The starting design is a 112-residue nanobody, modelled against a SAM-dependent methyltransferase from Peptoniphilaceae, possibly just one domain of that enzyme. It lies along a target helix, meeting it with all three CDR loops and part of the framework.

Target sequence: MDYQIYFIPTPIGNLEDMTIRAINTLKKVDIIACEDTRESKKLLDYYEINKPLTSYHKFNETSKSIEIIENVKEGKTYGVITDQGMPGISDPGHILIKQCIEENVSYTILPT

Starting nanobody: EVQLVESGGGLVQAGGSLRLSCVASGITGGLKTMAWYRQPPGNERDWVATITKHRTHYADSVKGRFTVSRDNAKNTLYLQMNSLEPEDTATYYCWDTTREIWGQGTLVTVSS

Backbone model:
């Protein structure tokens, strides 16, 4: 894996529109962060993506970002599904991207 | 069933100190990533502090005044609050970041 964190933007949280590149990336990461783990699991199962899920949303974003950063520094890779398209503007991805920059964690944003 | 129970809240004058406790019961594998949040009256819940396996992190508004710590043998999280200000008045919540569980909250009132 070339990056520690892969952001996967989805249009309005619709996992049915995921690209082949996004699906293949999610099959390779260690853990997937998403806003609603129960809802996302159904669609990820459809794509045969069998990875641990963790929630990442407005109400836990600060503490979860800290946990994610520590885990990737210990060698884990994360896929972070964002449901507004542009991480770092108006969603939980904004805090995590700032933490990546501050902590020198490698990340990329996959095309939608 | 996993439960988090906060205690130690109360009324204190500005400049005073309080120590909050959060006891985790029903957990397996011990404490992992834990956090304190607070909700001032009429406002949204704000992050205060996070403690991971390796480090502690604090909101700018509490740095130097608050200390988060834990006792892994007792599955207990602590928040030592010194030099309290009226702006610290809030309900304080324990958050298990890893298991995604909130406590019930303990009220802290700081009078001038």
């Amino acid at each position: 894996m070339d990056y520690q964190i892969y952001f996967i933007p989805t249009p309005i949280g619709n996992l049915e529109d995921m690209t082949i590149r996004a699906i293949n990336t999610l099959k390779k990461v260690d853990i997937i962060a998403c806003e609603d783990t129960r809802e996302s699991k159904k669609l990820l199962d459809y794509y045969e993506i069998n990875k641990p899920l963790t929630s990442y949303h407005k109400f836990n974003e600060t503490s979860k970002s800290i946990e994610i950063i520590e885990n990737v520094k210990e060698g884990k890779t994360y896929g972070v599904i964002t449901d507004q398209g542009m991480p770092g503007i108006s969603d939980p991805g904004h805090i995590l991207i700032k933490q990546c920059i501050e902590e020198n964690v490698s990340y990329t944003i996959l095309p939608t | 069933e996993v439960q988090l129970v906060e205690s130690g809240g109360g009324l204190v004058q500005a400049g005073g100190s309080l120590r909050l406790s959060c006891v985790a019961s029903g957990i397996t594998g011990g404490l992992k990533t834990m956090a304190w949040y607070r909700q001032p009256p009429g406002n949204e819940r704000d992050w205060v502090a996070t403690i991971t396996k390796h480090r502690t992190h604090y909101a700018d508004s509490v740095k130097g005044r608050f200390t988060v710590s834990r006792d892994n043998a007792k599955n207990t999280l602590y928040l030592q609050m010194n030099s309290l200000e009226p702006e610290d008045t809030a309900t304080y919540y324990c958050w298990d970041t890893t298991r995604e569980i909130w406590g019930q909250g303990t009220l802290v009132t700081v009078s001038s």

Numbering runs sequentially along each chain, with no antibody scheme. The target helix presents Thr62, Ser63, Lys64, Ile66, Glu67 and Glu70. In the nanobody's framework, Tyr37 hydrogen-bonds to target Ser63, Trp47 rests on Thr62 and Ile66, and Glu44 pairs with nearby Lys58. Nothing is measured in a lab: all structures and outcomes are computed predictions. Each candidate is compared with the reference, the best design so far, which supplies the next candidate's sequence.

What happens with T50A and E100I? Thr50 in CDR2 lies against target Ile66, while Glu100 in CDR3 hydrogen-bonds to target Thr54 and Ser55 and forms a salt bridge with Lys64. The result is a large predicted loss, with no reliable pose. Isoleucine cannot supply those polar bonds and alanine offers less packing surface, so either substitution could be responsible.

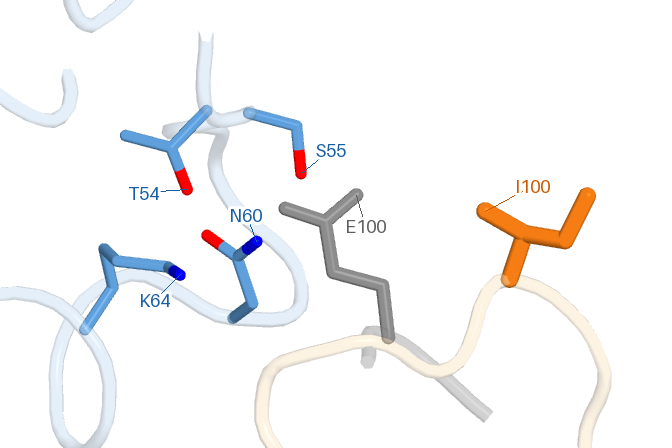
E100I laid onto the reference pose near target Thr54, Ser55 and Lys64, with the old side chain gray, the new one orange and target residues blue. Throughout, dashed lines are the polar contacts of just the one model drawn; some don't hold up in repeat predictions, and the text doesn't count them.

How do T52R and R55Y fare together in CDR2? Thr52 hydrogen-bonds to target Glu70, and Arg55 pairs with target Glu103 while sitting near the like charge of Lys73. The predicted loss is large, and the nanobody has no dependable placement. Arginine may be too long to replace threonine's close bond, and tyrosine gives up the salt bridge.

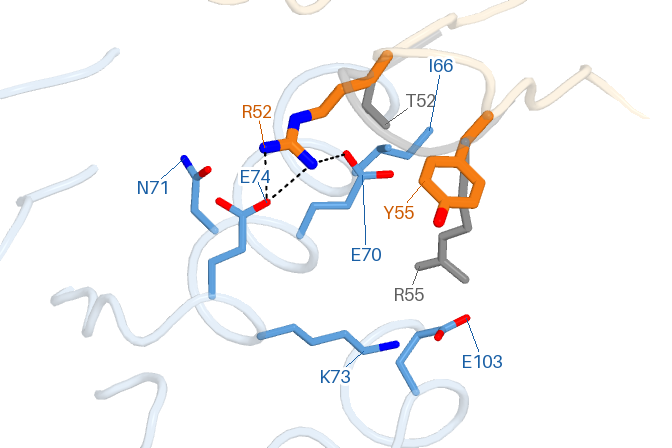
T52R and R55Y near target Glu70, Lys73 and Glu103.

What about A35L with R55G? Ala35 in CDR1 only grazes target Ser63, and Arg55 holds the salt bridge to Glu103. This candidate takes a large predicted loss and has no convincing pose. Leucine may crowd a tight space, while glycine removes a charge and may loosen the loop.

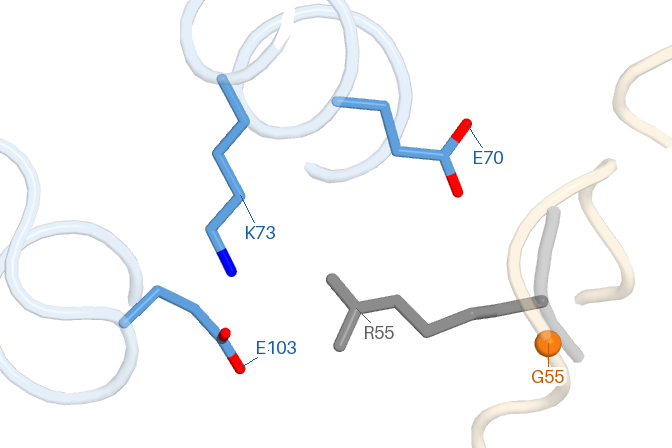
R55G near target Glu70, Lys73 and Glu103.

What does T33N do alone? Thr33 in CDR1 both hydrogen-bonds to target Glu67 and presses against it. The prediction is essentially unchanged, so the reference stays. Asn33 keeps the bond without the packing, which suggests that its amide is an adequate donor to the carboxylate.

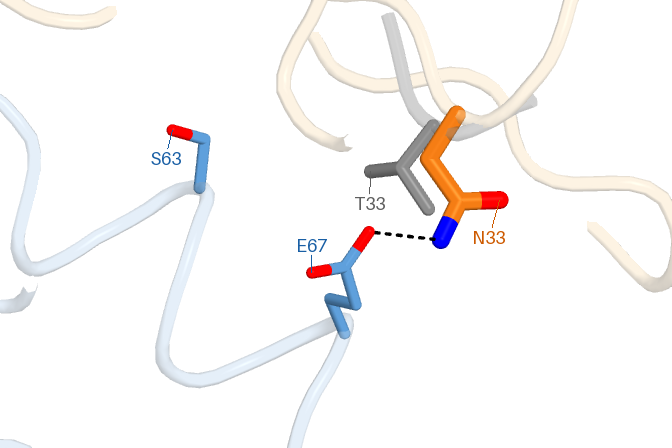
T33N beside target Ser63 and Glu67.

And T98G? Thr98 in CDR3 makes another hydrogen bond to target Glu67. This single substitution brings a large predicted loss and leaves the pose uncertain. Glycine has no hydroxyl to offer and makes the backbone more flexible, so threonine probably contributes its bond, the loop's shape, or both.

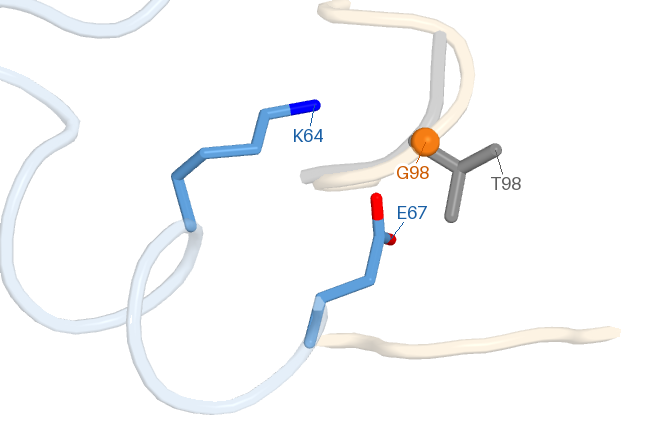
T98G beside target Lys64 and Glu67.

What follows from T33V with R55P? Thr33 bonds to target Glu67, and Arg55 reaches target Glu103. A predicted loss follows, clear though not large. Val33 still touches Glu67 but cannot hydrogen-bond, Pro55 makes no lasting contact, and the binder's His54 loses its bond to target Glu74. Fewer polar links to the acidic surface may explain the result, although the two substitutions cannot be separated.

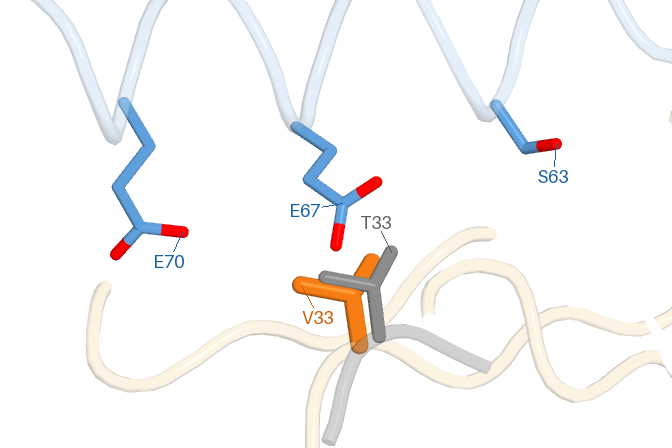
T33V near target Ser63, Glu67 and Glu70.

How does T33N fare alongside T97V? Thr33 is the CDR1 partner of target Glu67. Thr97 in CDR3 nestles among target Ser63, Lys64 and Glu67, hydrogen-bonding to Ser63 and, through a backbone bond, to Lys64. The pair gives a predicted gain and becomes the reference. Asn33 bonds to Glu67, and Val97 keeps the packing and backbone bond while dropping the bond to Ser63. Since T33N alone made no difference, valine is the likelier source, perhaps helped by Asn33. It has threonine's shape, and its methyl may suit this enclosed spot better than a hydroxyl.

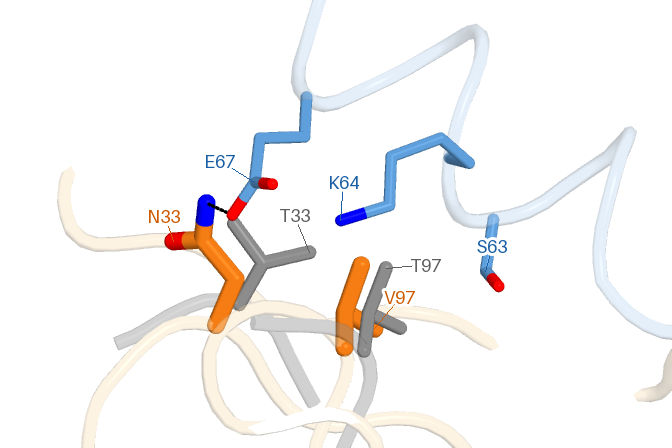
T97V and T33N against target Ser63, Lys64 and Glu67.

What do A35L and R55Y do to this reference? Ala35 has only a glancing contact with target Ser63, and Arg55 now sits near target Lys73 without its salt bridge. The candidate shows a large predicted loss, with no trustworthy pose. Removing a nearby like charge might have helped, but leucine's bulk or some structural role of the arginine may outweigh that.

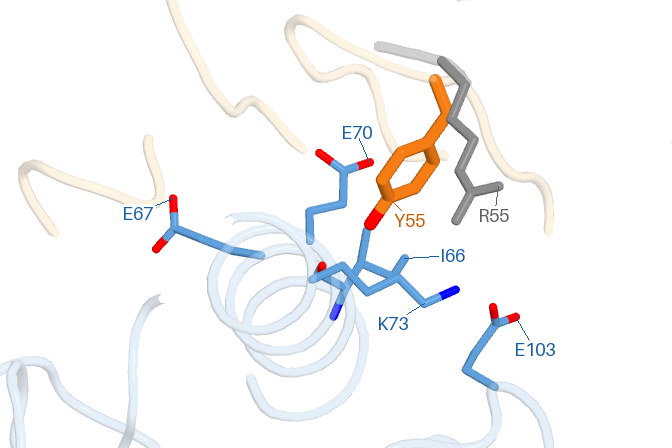
R55Y laid onto the reference pose near target Glu70, Lys73 and Glu103.

What comes of T50S with V97Y? Thr50 touches target Ile66, and Val97 fits among target Ser63, Lys64 and Glu67. A large predicted loss results, and no pose is well supported. A tyrosine ring probably overfills the space that threonine and valine both fit, while serine removes a methyl group next to Ile66.

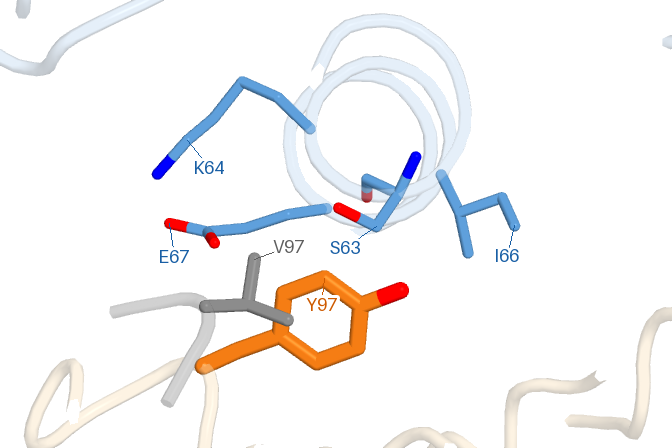
V97Y among target Ser63, Lys64, Ile66 and Glu67.

What is the effect of T50V and H57F? Thr50 and His57, both in CDR2, lie against target Ile66. Together the substitutions yield a predicted gain, and both pass into the new reference. Val50 contacts target Ser63 as well as Ile66, and Phe57 stays on Ile66. Surrounding an isoleucine with nonpolar groups plausibly buries it more favorably, though neither substitution is tested alone.

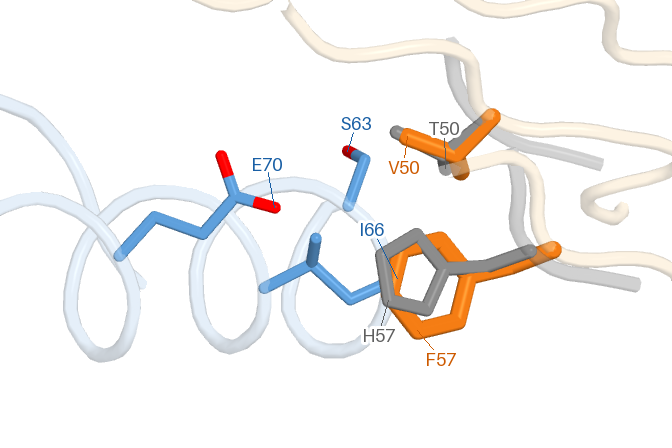
T50V and H57F near target Ser63, Ile66 and Glu70.

Where do N33T and R55L lead? Asn33 bonds to and rests on target Glu67, and in this reference Arg55 again pairs with target Glu103. They lead to a large predicted loss. Thr33 keeps both contacts, but Leu55 finds no stable partner. CDR2 also rearranges: Lys53 and His54 gain hydrogen bonds to target Glu70, while His54 loses its packing there and its bond to Glu74. Tyr37 stops packing against target Ser63. Threonine and asparagine were interchangeable earlier, so R55L is the likelier cause.

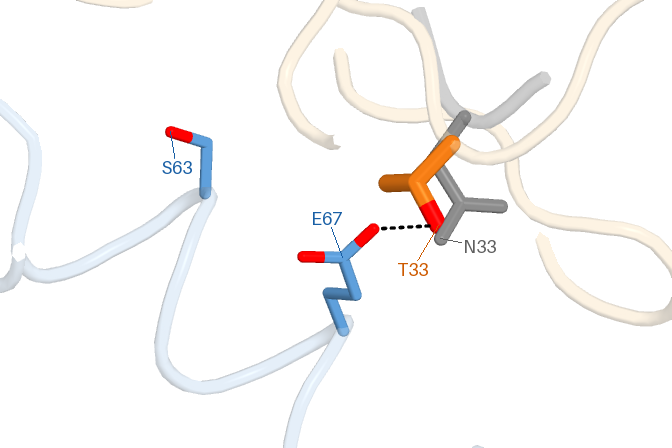
N33T beside target Ser63 and Glu67.

How about N33D with T52S? Asn33 and Thr52 hydrogen-bond to target Glu67 and Glu70 respectively, each also packing against its partner. Here the predicted loss is large and the placement unreliable. Aspartate probably repels Glu67 by putting a negative charge where a donor was. Serine keeps a hydroxyl, but its missing methyl may also matter.

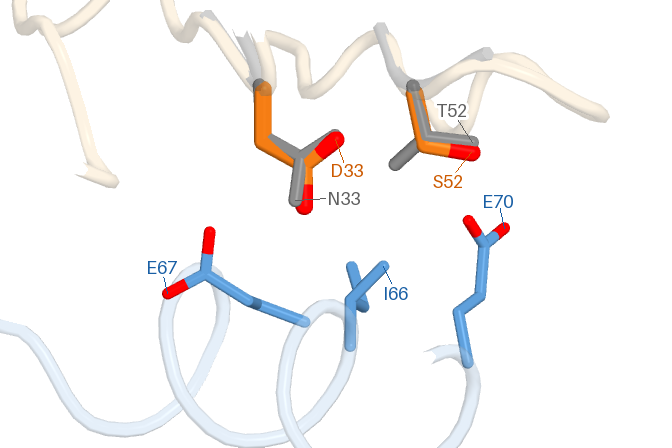
T52S and N33D laid onto the reference pose near target Ile66, Glu67 and Glu70.

What does N33K do by itself? Asn33 is hydrogen-bonded to target Glu67, with Glu70 a helical turn away. The outcome is a large predicted loss. Lys33 lies along both glutamates and forms a salt bridge with Glu70, and the binder's Glu100 gains packing on target Lys64. However, the hydrogen bond to Glu67 disappears, and His54 loses its contacts with Glu70 and Glu74. The long side chain seems to displace more useful interactions than it adds.

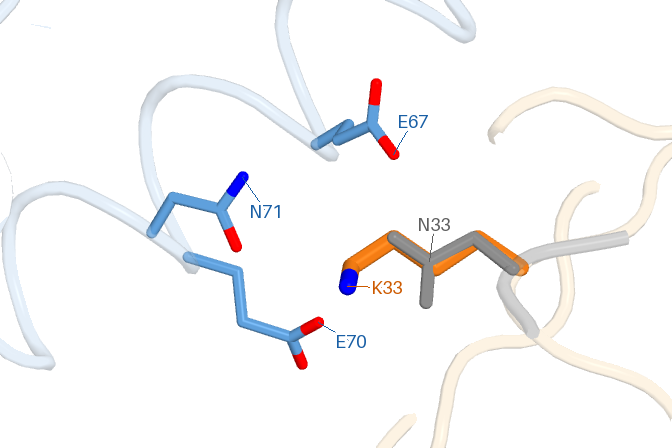
N33K near target Glu67, Glu70 and Asn71.

How do F57Y and T98D behave? Phe57 covers target Ile66, and Thr98 bonds to target Glu67. The pair produces a large predicted loss, with no settled pose. Aspartate would face another carboxylate, and the glycine result already suggests that Thr98 is hard to replace. Tyrosine's added hydroxyl cannot be judged separately.

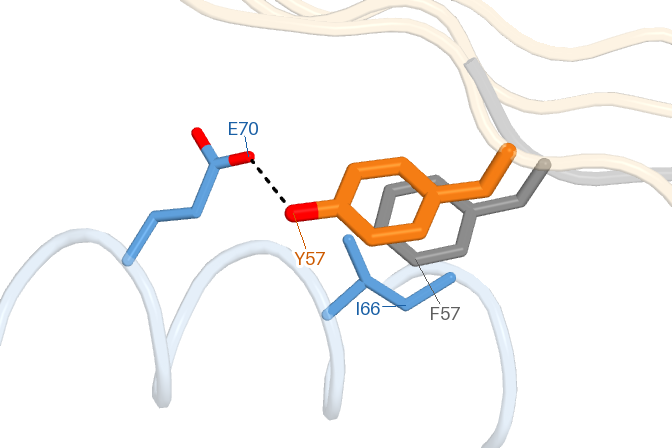
F57Y near target Ile66 and Glu70.

What happens with V50I and E100D? Val50 touches target Ser63 and Ile66, while Glu100 links target Thr54, Ser55 and Lys64. The predicted loss is large. Ile50 retains valine's contacts, but Asp100 keeps only a bond to Ser55. Elsewhere, Tyr37 gains a bond to the backbone of target Phe59, while Arg55 loses target Glu103 and Trp95 loses its bond to Ser63. Aspartate is probably too short to span glutamate's partners, though isoleucine's extra bulk may contribute.

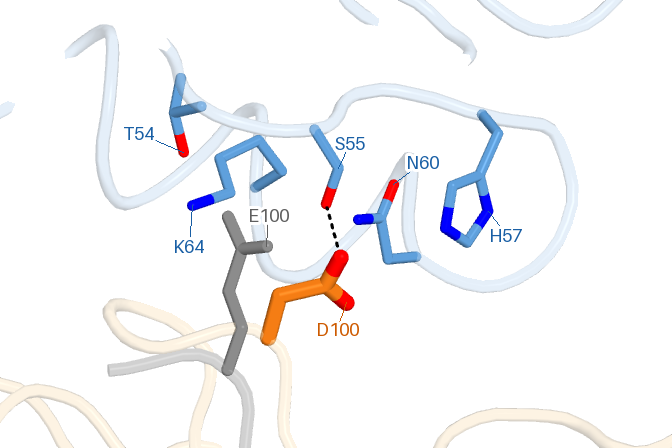
E100D near target Thr54, Ser55 and Lys64.

And what of W95Q? Trp95 in CDR3 hydrogen-bonds to target Ser63. The substitution gives a predicted gain and is carried forward as the reference. Gln95 preserves that bond, and framework Tyr37 adds one to the backbone of Ser63. The smaller, more flexible side chain may let the nanobody settle more snugly around the serine.

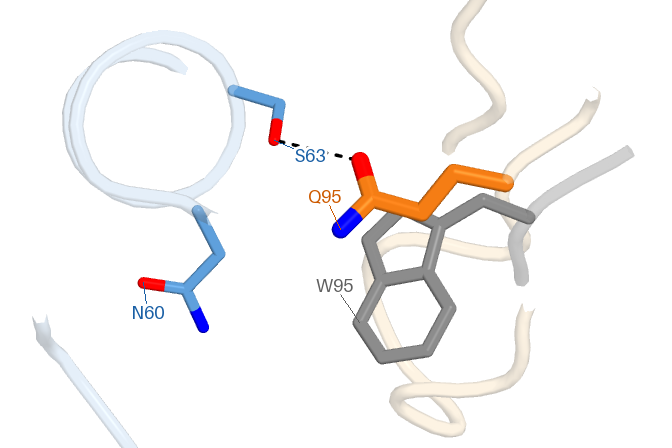
W95Q beside target Asn60 and Ser63.

This candidate is the best overall. It carries T33N, T50V, H57F, W95Q and T97V, has a confidently modelled interface, and shows a large predicted gain over the start.

Final nanobody: EVQLVESGGGLVQAGGSLRLSCVASGITGGLKNMAWYRQPPGNERDWVAVITKHRTFYADSVKGRFTVSRDNAKNTLYLQMNSLEPEDTATYYCQDVTREIWGQGTLVTVSS

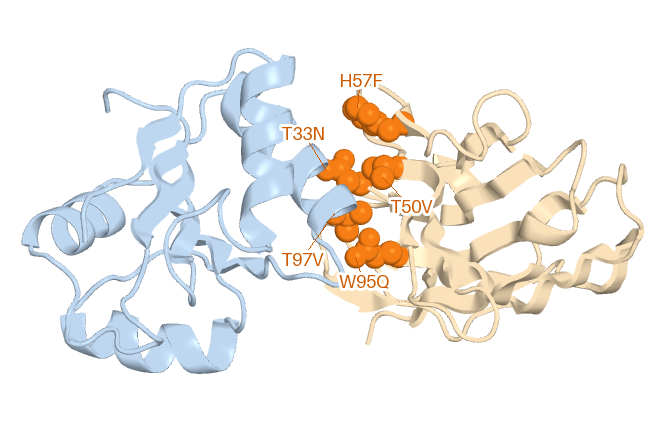
The whole final complex, with the target pale blue, the binder pale orange and side chains that differ from the start as orange spheres.

For this target, the predictions favor closely fitted nonpolar side chains within a network of hydrogen bonds. Target Ile66 suits Val50 and Phe57, and the space among target Ser63, Lys64 and Glu67 suits Val97. Ser63 also takes hydrogen bonds from Tyr37 and from position 95, where glutamine is favored over tryptophan.

The target's glutamates favor short, neutral donors: asparagine or threonine at 33 and Thr98 for Glu67, and Thr52 for Glu70. In the final model, His54 and Lys53 engage target Glu74, Glu44 pairs with target Lys58, and Glu100 has the reach to join Thr54, Ser55 and Lys64. Arg55 seems worth keeping even though its salt bridge comes and goes and is absent from that model. Every candidate replacing it shows a predicted loss, although each also carries a second substitution.

The predictions argue most directly against lysine at 33 and glycine at 98. Evidence from paired substitutions also cautions against acids facing Glu67, bulk at 35 or 97, shrinking position 50, and replacing Thr52 or Glu100.